# Side-chain substitutions in a minibinder against a DUF4411 domain-containing protein

The target is a DUF4411 domain-containing protein.

Target sequence: MPSQPVFLLDANAFIESAKRYYAFSIAPGYWDGLIFHAQKGPVRSIDRVKTEIDKGKDDLKIWVDTNFQEWFESTNQQDVIDAYGRVMTWALGQPQYTAFAKAEFAKAADGWLIAHALAKRYVVVSDEYYDPNIRRRIKIPNVCRAIGVSYLNTFEMLHALHVQLTLPSQ

Starting binder: DEDEDEAEAVMEFVKWLLKFIGYAGKEMLRAIKDFVKQMIREIKDDGGDDEVSKEIIDALRALLKRVEDLIKKQ

Modelled complex:
Amino acid sequence: MPSQPVFLLDANAFIESAKRYYAFSIAPGYWDGLIFHAQKGPVRSIDRVKTEIDKGKDDLKIWVDTNFQEWFESTNQQDVIDAYGRVMTWALGQPQYTAFAKAEFAKAADGWLIAHALAKRYVVVSDEYYDPNIRRRIKIPNVCRAIGVSYLNTFEMLHALHVQLTLPSQ
Amino acid sequence: DEDEDEAEAVMEFVKWLLKFIGYAGKEMLRAIKDFVKQMIREIKDDGGDDEVSKEIIDALRALLKRVEDLIKKQ
């Protein structure tokens, strides 16, 4: 029985999207698409990503509080906490990464996002690129491949959700 | 002040580890142990003789002792 995947947005699917790829003034359809599909069920994020957005104190925070507040799922669930332990055990044990990169990863929402997706069998959404040789930063695709969590980028998510960005009709 | 930002990140992570090592199973405790040893080596390899580096190493050694004690209890 195939079910629609749930897409779990990383922080930059909001923050970098608002600054660059899908600025509100350029691509309001991206944001409308997020609301529509969050209401239908296939788009979510996590509380720790919301915390990162809150630091911006900008139009994105206002938009999120107004339109997307309900769709940040709690990471304070035992299955997610157990999965986070698995993610961090892997990360801390990798000789590839510097100790600083490991510390930064532990501070970020990224590990919790991947853990949440692992526990719930969601698909991580991130525009980061896989980099097998990076040492100074632990990237979301690198972890997802190592742990066995499905991931794709925002363009692939929009295709899967059939979101089209068009001129406004009247 | 990139060095100060890195030191703050490390100290925040050490504090986080101290809160959660009581939950950690054997595999995670071993990973933390390896991480702590790695961090001490990296600080020393960078010539970390200053007061900030010494404070971080002291915190890491205290964490290492706690982790080693917990491994023995399991």
């Amino acid at each position: 029985m195939p079910s629609q995947p749930v897409f779990l947005l990383d922080a930059n699917a909001f923050i970098e999207s608002a600054k660059r790829y899908y600025a509100f003034s350029i691509a309001p359809g991206y944001w409308d698409g997020l609301i529509f599909h969050a209401q239908k069920g296939p788009v979510r994020s996590i509380d720790r990503v919301k915390t990162e957005i809150d630091k911006g104190k900008d139009d994105l925070k206002i938009w999120v509080d107004t339109n997307f507040q309900e769709w940040f799922e709690s990471t304070n669930q035992q299955d997610v906490i157990d999965a986070y332990g698995r993610v961090m055990t892997w990360a801390l044990g990798q000789p590839q990464y510097t100790a600083f990169a490991k510390a930064e990863f532990a501070k970020a929402a990224d590990g919790w996002l991947i853990a949440h997706a692992l526990a719930k069998r969601y698909v991580v959404v991130s525009d980061e690129y896989y980099d097998p040789n990076i040492r100074r930063r632990i990237k979301i695709p690198n972890v997802c491949r190592a742990i066995g969590v499905s991931y794709l980028n925002t363009f692939e998510m929009l295709h899967a959700l059939h979101v089209q960005l068009t001129l406004p009709s009247q | 002040d990139e060095d100060e930002d890195e030191a703050e990140a490390v100290m925040e992570f050490v504090k986080w580890l101290l809160k959660f090592i009581g939950y950690a199973g054997k595999e995670m405790l071993r990973a933390i142990k390896d991480f702590v040893k790695q961090m001490i080596r990296e600080i020393k390899d960078d010539g970390g003789d200053d007061e900030v580096s010494k404070e971080i190493i002291d915190a890491l050694r205290a964490l290492l002792k706690r982790v080693e004690d917990l491994i023995k209890k399991q």

Every structure and every judgment of binding here comes from a computed prediction of the interface, and none from measurement.

## Gln38Met

The Gln38Met mutant is likely to bind the target less avidly than its parent, the starting design. Gln38, in the binder's second helix, rests against target Ala99 and forms hydrogen bonds with target Lys102 and the backbone of Tyr97. Methionine has similar reach but no amide, which probably costs both bonds. The mutant cannot be placed reliably on the target, and Gln38 stays.

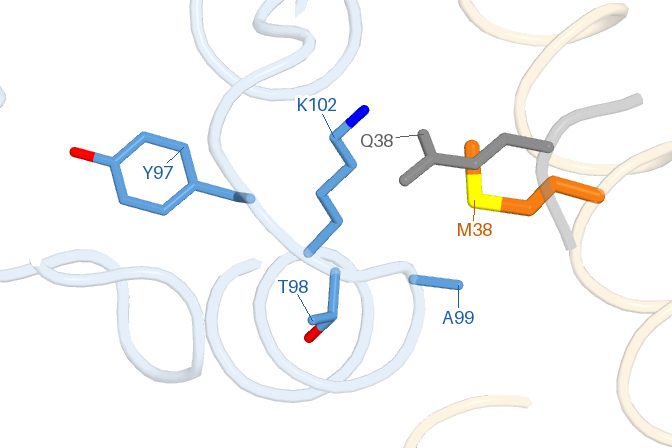
Gln38Met, with the old side chain in gray, the new one in orange, and target Tyr97, Thr98, Ala99 and Lys102 in blue. Dashes in these pictures mark polar contacts in a single prediction; the text counts only contacts that most of the models share.

## Phe35Leu, Gln38Glu and Glu42Tyr

Modeled together, Phe35Leu, Gln38Glu and Glu42Tyr appear to impair binding. In the parent's second helix, Phe35 lies against target Leu92, Ala99 and Lys102, while Glu42 meets target Thr98 and Ala99 and hydrogen-bonds to the latter's backbone. Leucine offers less surface, glutamate at 38 lacks the amide's hydrogen-bond donor, and tyrosine replaces a carboxylate with a bulky ring. No dependable complex emerges, and any of the three could be responsible. None is kept.

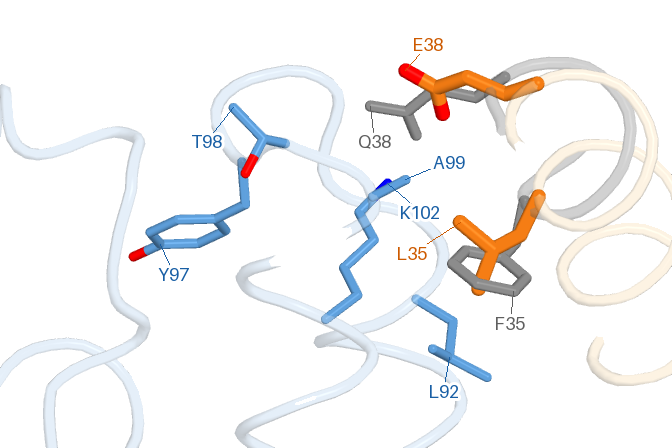
Phe35Leu and Gln38Glu beside target Leu92, Tyr97, Thr98, Ala99 and Lys102.

## Phe13Lys, Met28Tyr and Ile32Gln

With Phe13Lys, Met28Tyr and Ile32Gln, predicted recognition of the target is far poorer than in the parent. Phe13, in the binder's first helix, covers a nonpolar patch formed by target Met88, Leu92, Ala103 and Ala106. In the second helix, Met28 touches target Thr89 and Ile32 grazes target Leu92. Burying a charged lysine in that patch would plausibly be costly, but the mutant's placement is uncertain and the three effects cannot be separated. The parent is retained.

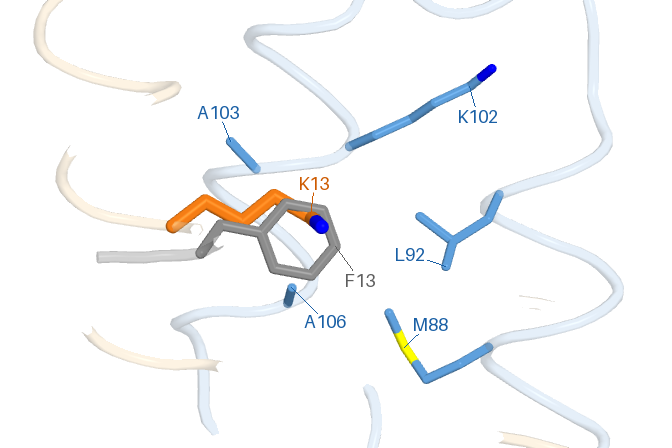
Phe13Lys among target Met88, Leu92, Lys102, Ala103 and Ala106.

## Glu2Arg, Ala9Thr and Phe13Leu

The mutant combining Glu2Arg, Ala9Thr and Phe13Leu shows much better predicted binding. Binder Ala9 only brushes target Ala103 and Glu104, whereas threonine, with its methyl and hydroxyl groups, fits against both and hydrogen-bonds to Glu104. One turn along the first helix, Leu13 keeps target Ala103 and Ala106 but gives up Met88 and Leu92, so covering the whole patch seems unnecessary.

Arg2, in the binder's N-terminal loop, has no lasting contact, like the glutamate before it. Elsewhere, binder Glu27 settles against target Thr89. The gain belongs to the three substitutions as a set, and this mutant becomes the parent.

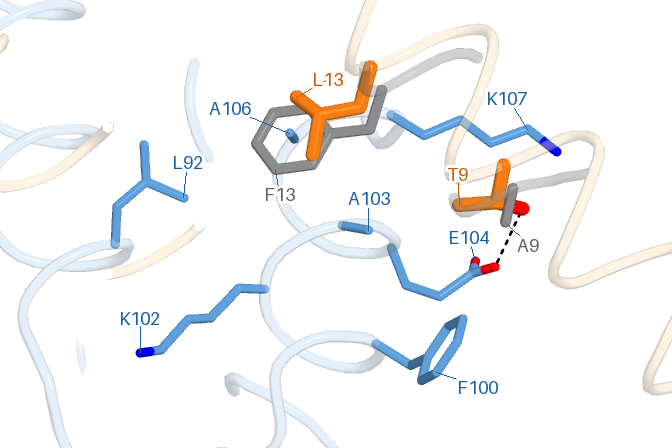
Phe13Leu and Ala9Thr with target residues including Leu92, Ala103, Glu104 and Ala106.

## Ala31Gly, Ile32Thr and Glu42Val

According to the prediction, the mutant carrying Ala31Gly, Ile32Thr and Glu42Val binds far worse than the parent. From the second helix, Ala31 ordinarily contacts target Thr89, and Ile32 skims target Leu92. Glycine removes a methyl group and tends to loosen helices, threonine reduces nonpolar bulk, and valine cannot reproduce the bond from Glu42 to the target's Ala99 backbone. Each is a possible cause, with no trustworthy model of the complex to decide among them. All three are discarded.

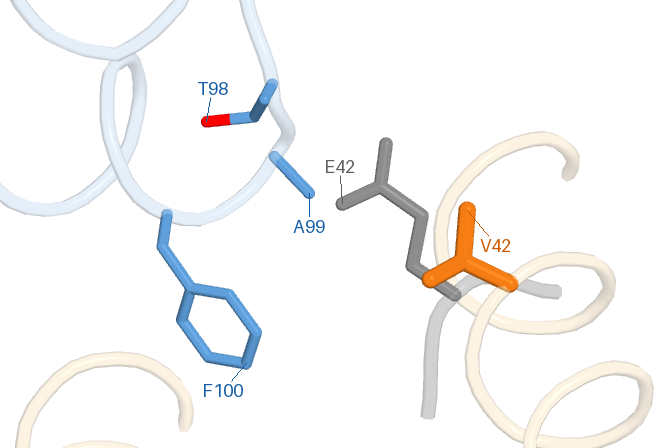
Glu42Val near target Thr98, Ala99 and Phe100.

## Ala31Gln

As a result of Ala31Gln, a great deal of predicted affinity is lost. The binder's alanine sits against target Thr89, while glutamine reaches target Gly93 instead. Binder Glu27 also leaves Thr89, and binder Trp16 and Phe20 pick up target Met88 and Gly85, respectively. The longer side chain may shift the binder at a point of close approach, at a cost the new contacts do not repay. Ala31 stays.

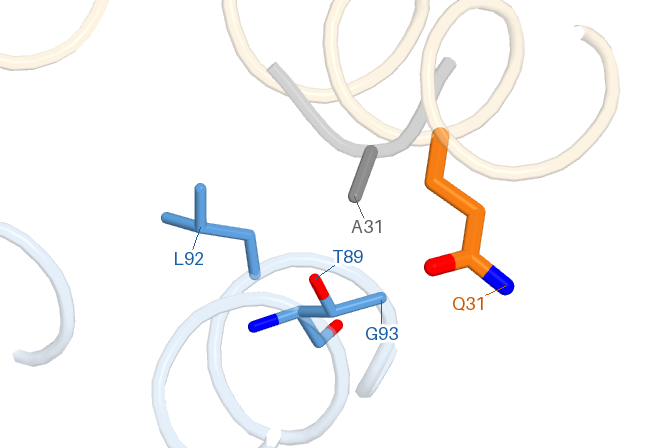
Ala31Gln facing target Thr89, Leu92 and Gly93.

## Glu42Asp

The Glu42Asp mutant is expected to bind much less avidly than the parent. Aspartate preserves the charge but is one methylene shorter, and it loses both the contacts with target Thr98 and Ala99 and the backbone hydrogen bond. Binder Gln38 also releases target Tyr97, Ala99 and Lys102, although binder Phe20 gains target Tyr84. Reach therefore seems to matter here, and Glu42 may help hold its polar neighbor in position. The glutamate is retained.

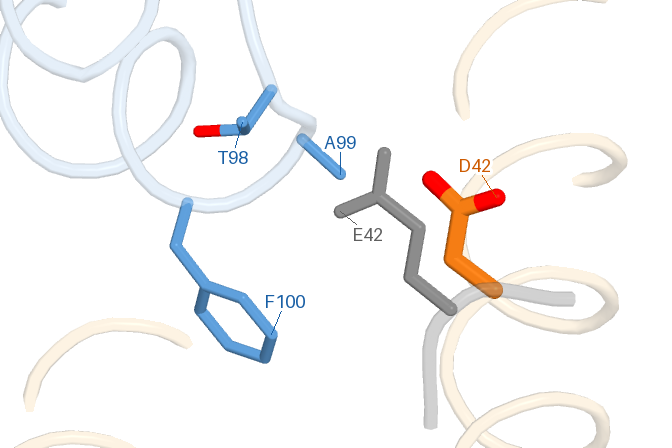
Glu42Asp alongside target Thr98, Ala99 and Phe100.

## Ala7Met

Ala7Met, as modeled, appears to enhance binding. Alanine at this first-helix position has no regular partner, but methionine extends to target Phe100. Its flexible, sulfur-containing side chain suits an aromatic ring and probably enlarges the buried nonpolar surface. Binder Arg2 now meets Phe100 as well, and binder Thr9 adds target Lys107. The mutant becomes the parent.

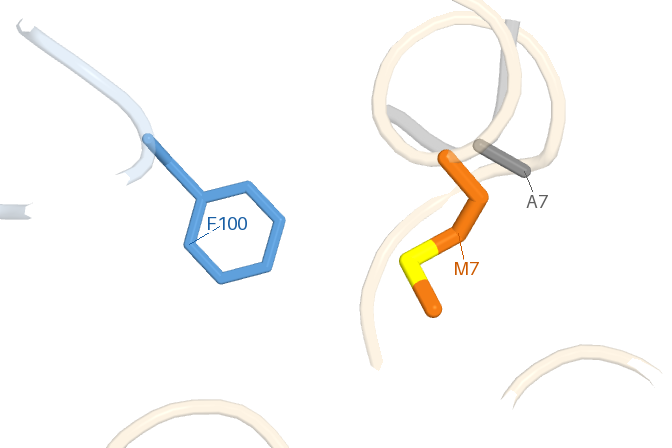
Ala7Met and target Phe100.

## Trp16Thr, Arg30Glu and Gly48Val

With Trp16Thr, Arg30Glu and Gly48Val, computed recognition is about equal to that of the parent. Trp16, in the first helix, leans on target Tyr84, and the smaller threonine loses that contact. Binder positions 30, in the second helix, and 48, in a loop, have no consistent target partner before or after. The Tyr84 contact thus looks dispensable, unless the other substitutions compensate. The parent is unchanged.

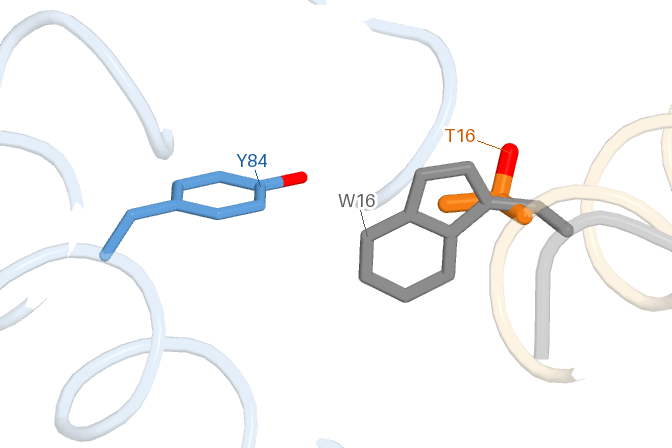
Trp16Thr and target Tyr84.

## Asp3Glu

The Asp3Glu mutant shows poorer predicted binding. The substitution lengthens an acidic side chain in the binder's N-terminal loop. Neither residue engages the target steadily, so the contacts leave the decline unexplained. Asp3 stays.

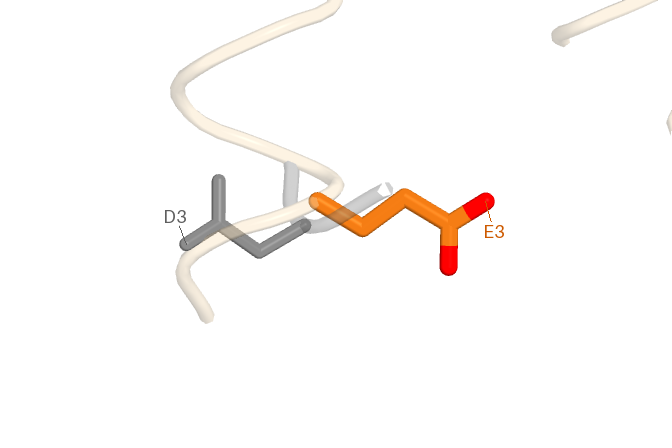
Asp3Glu, with no target residue near enough to be drawn.

## Asp3Met

According to the prediction, the Asp3Met mutant binds worse than the parent. Methionine finds no target partner either, but binder Arg2 and Ile43, the latter in the second helix, both lose contact with target Phe100. Since an acidic and a nonpolar replacement each do harm, aspartate's particular shape may help organize the loop. It is again retained.

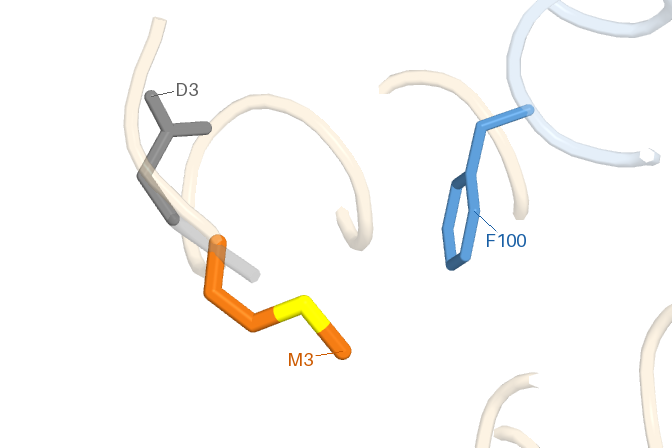
Asp3Met with target Phe100.

## Asp1Ser, Lys15Gln and Glu27Asp

As a result of Asp1Ser, Lys15Gln and Glu27Asp, predicted affinity is neither appreciably gained nor lost. Binder position 1, at the terminus, and position 15, in the first helix, make no persistent target contact in either form. Shortening Glu27 leaves only a glancing touch with target Thr89, which suggests that this contact contributes little. The substitutions are not carried forward.

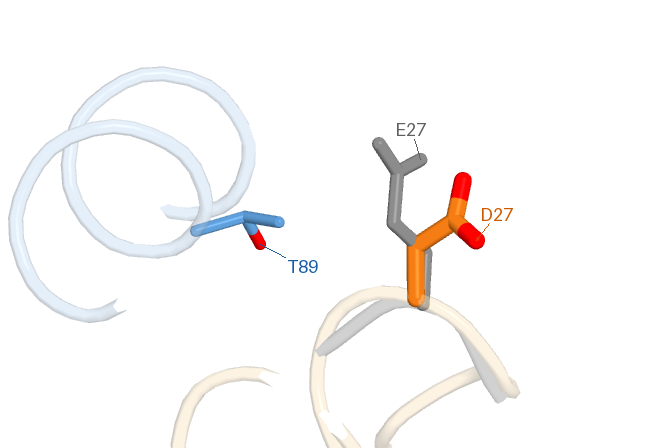
Glu27Asp beside target Thr89.

## Met39Phe

The Met39Phe mutant is expected to bind less avidly than the parent. Met39, in the second helix, fits against target Ala99 and Phe100; phenylalanine keeps both and adds Ala103. Binder Trp16 and Phe20 gain target Met88 and Gly85, respectively, but binder Arg2 and Val10 lose target Phe100, and Leu13 loses target Ala106. The rigid ring seems to win its place by disturbing the surrounding fit. Met39 stays.

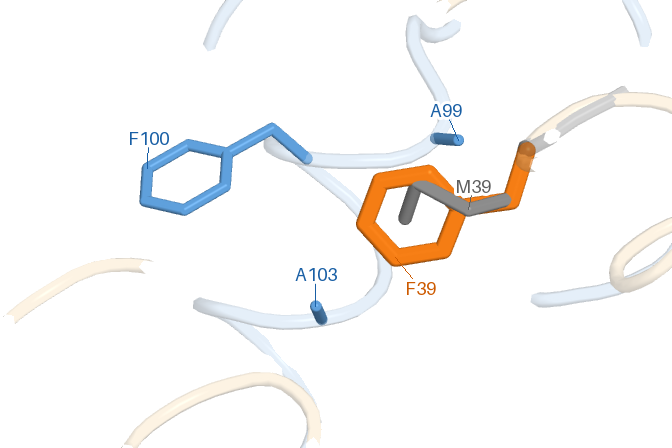
Met39Phe with target Ala99, Phe100 and Ala103.

## Asp3Glu, Glu27Asp and Ile43Val

Modeled in combination, Asp3Glu, Glu27Asp and Ile43Val appear to impair binding severely. Binder position 3 still has no partner, Asp27 scarcely reaches target Thr89, and the shorter Val43 loses target Phe100. Binder Arg2, Thr9 and Leu13 also part from target Phe100, Lys107 and Ala106, respectively, while binder Glu12 gains a salt bridge to Lys107.

Asp3Glu is already unfavorable alone, and Glu27Asp is tolerated in another combination. Ile43Val is thus a reasonable suspect for the deeper decline, though its effect is not isolated. The parent is retained.

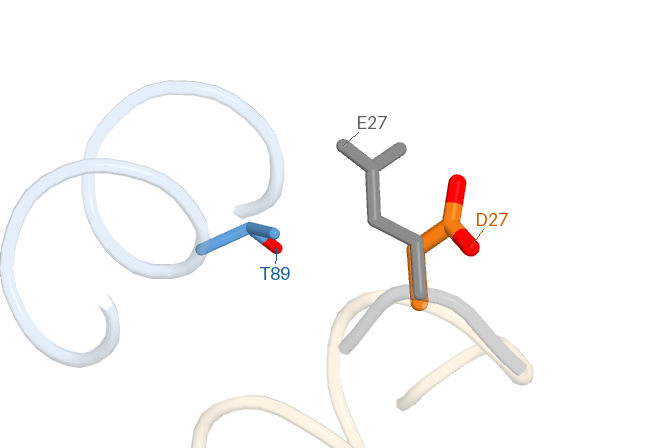
Glu27Asp in this mutant, with target Thr89.

## Arg2Thr

In the Arg2Thr mutant, predicted recognition is far poorer than in the parent. Binder Arg2 lies against target Phe100, close to the like charge of target Arg136. Threonine removes that potential repulsion but makes no stable contact. Arginine's long chain and flat guanidinium group suit an aromatic partner, and this benefit apparently outweighs the nearby charge. Arg2 stays.

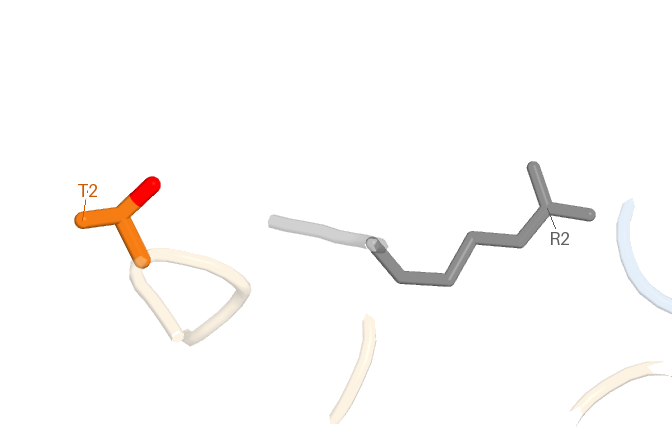
Arg2Thr, with the parent superimposed on the mutant's pose and no target residue near enough to be drawn.

## The design with Glu2Arg, Ala7Met, Ala9Thr and Phe13Leu

The best design overall carries these four substitutions. Its interface is modeled with confidence, and it is predicted to bind far better than the starting binder.

Final sequence: DRDEDEMETVMELVKWLLKFIGYAGKEMLRAIKDFVKQMIREIKDDGGDDEVSKEIIDALRALLKRVEDLIKKQ

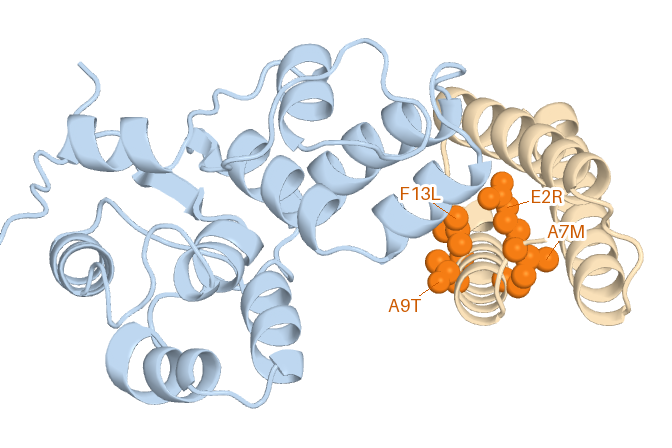
The whole final complex, with the target in pale blue, the binder in pale orange, and the side chains that differ from the start as orange spheres.

## What the target asks of a binder

The predictions favor surrounding target Phe100 with aliphatic side chains, here binder Met7, Val10, Met39 and Ile43, together with the long Arg2. Along target Tyr97 to Lys102, they favor hydrogen-bonding groups with sufficient reach: an amide at binder position 38 and glutamate at 42.

Near target Thr89 and Leu92, the preferred binder has a small Ala31 and keeps the aromatic Phe35. Against target Ala103, Glu104 and Ala106, it offers the hydroxyl-bearing Thr9 and nonpolar Leu13. Support for binder positions 9, 13 and 35 comes only from combined substitutions.

The predictions disfavor extra bulk at binder positions 31 and 39, shorter side chains at 2 and 42, loss of the amide at 38, and possibly a charge at 13. They also favor leaving binder Asp3 in place, even though it has no steady contact with the target.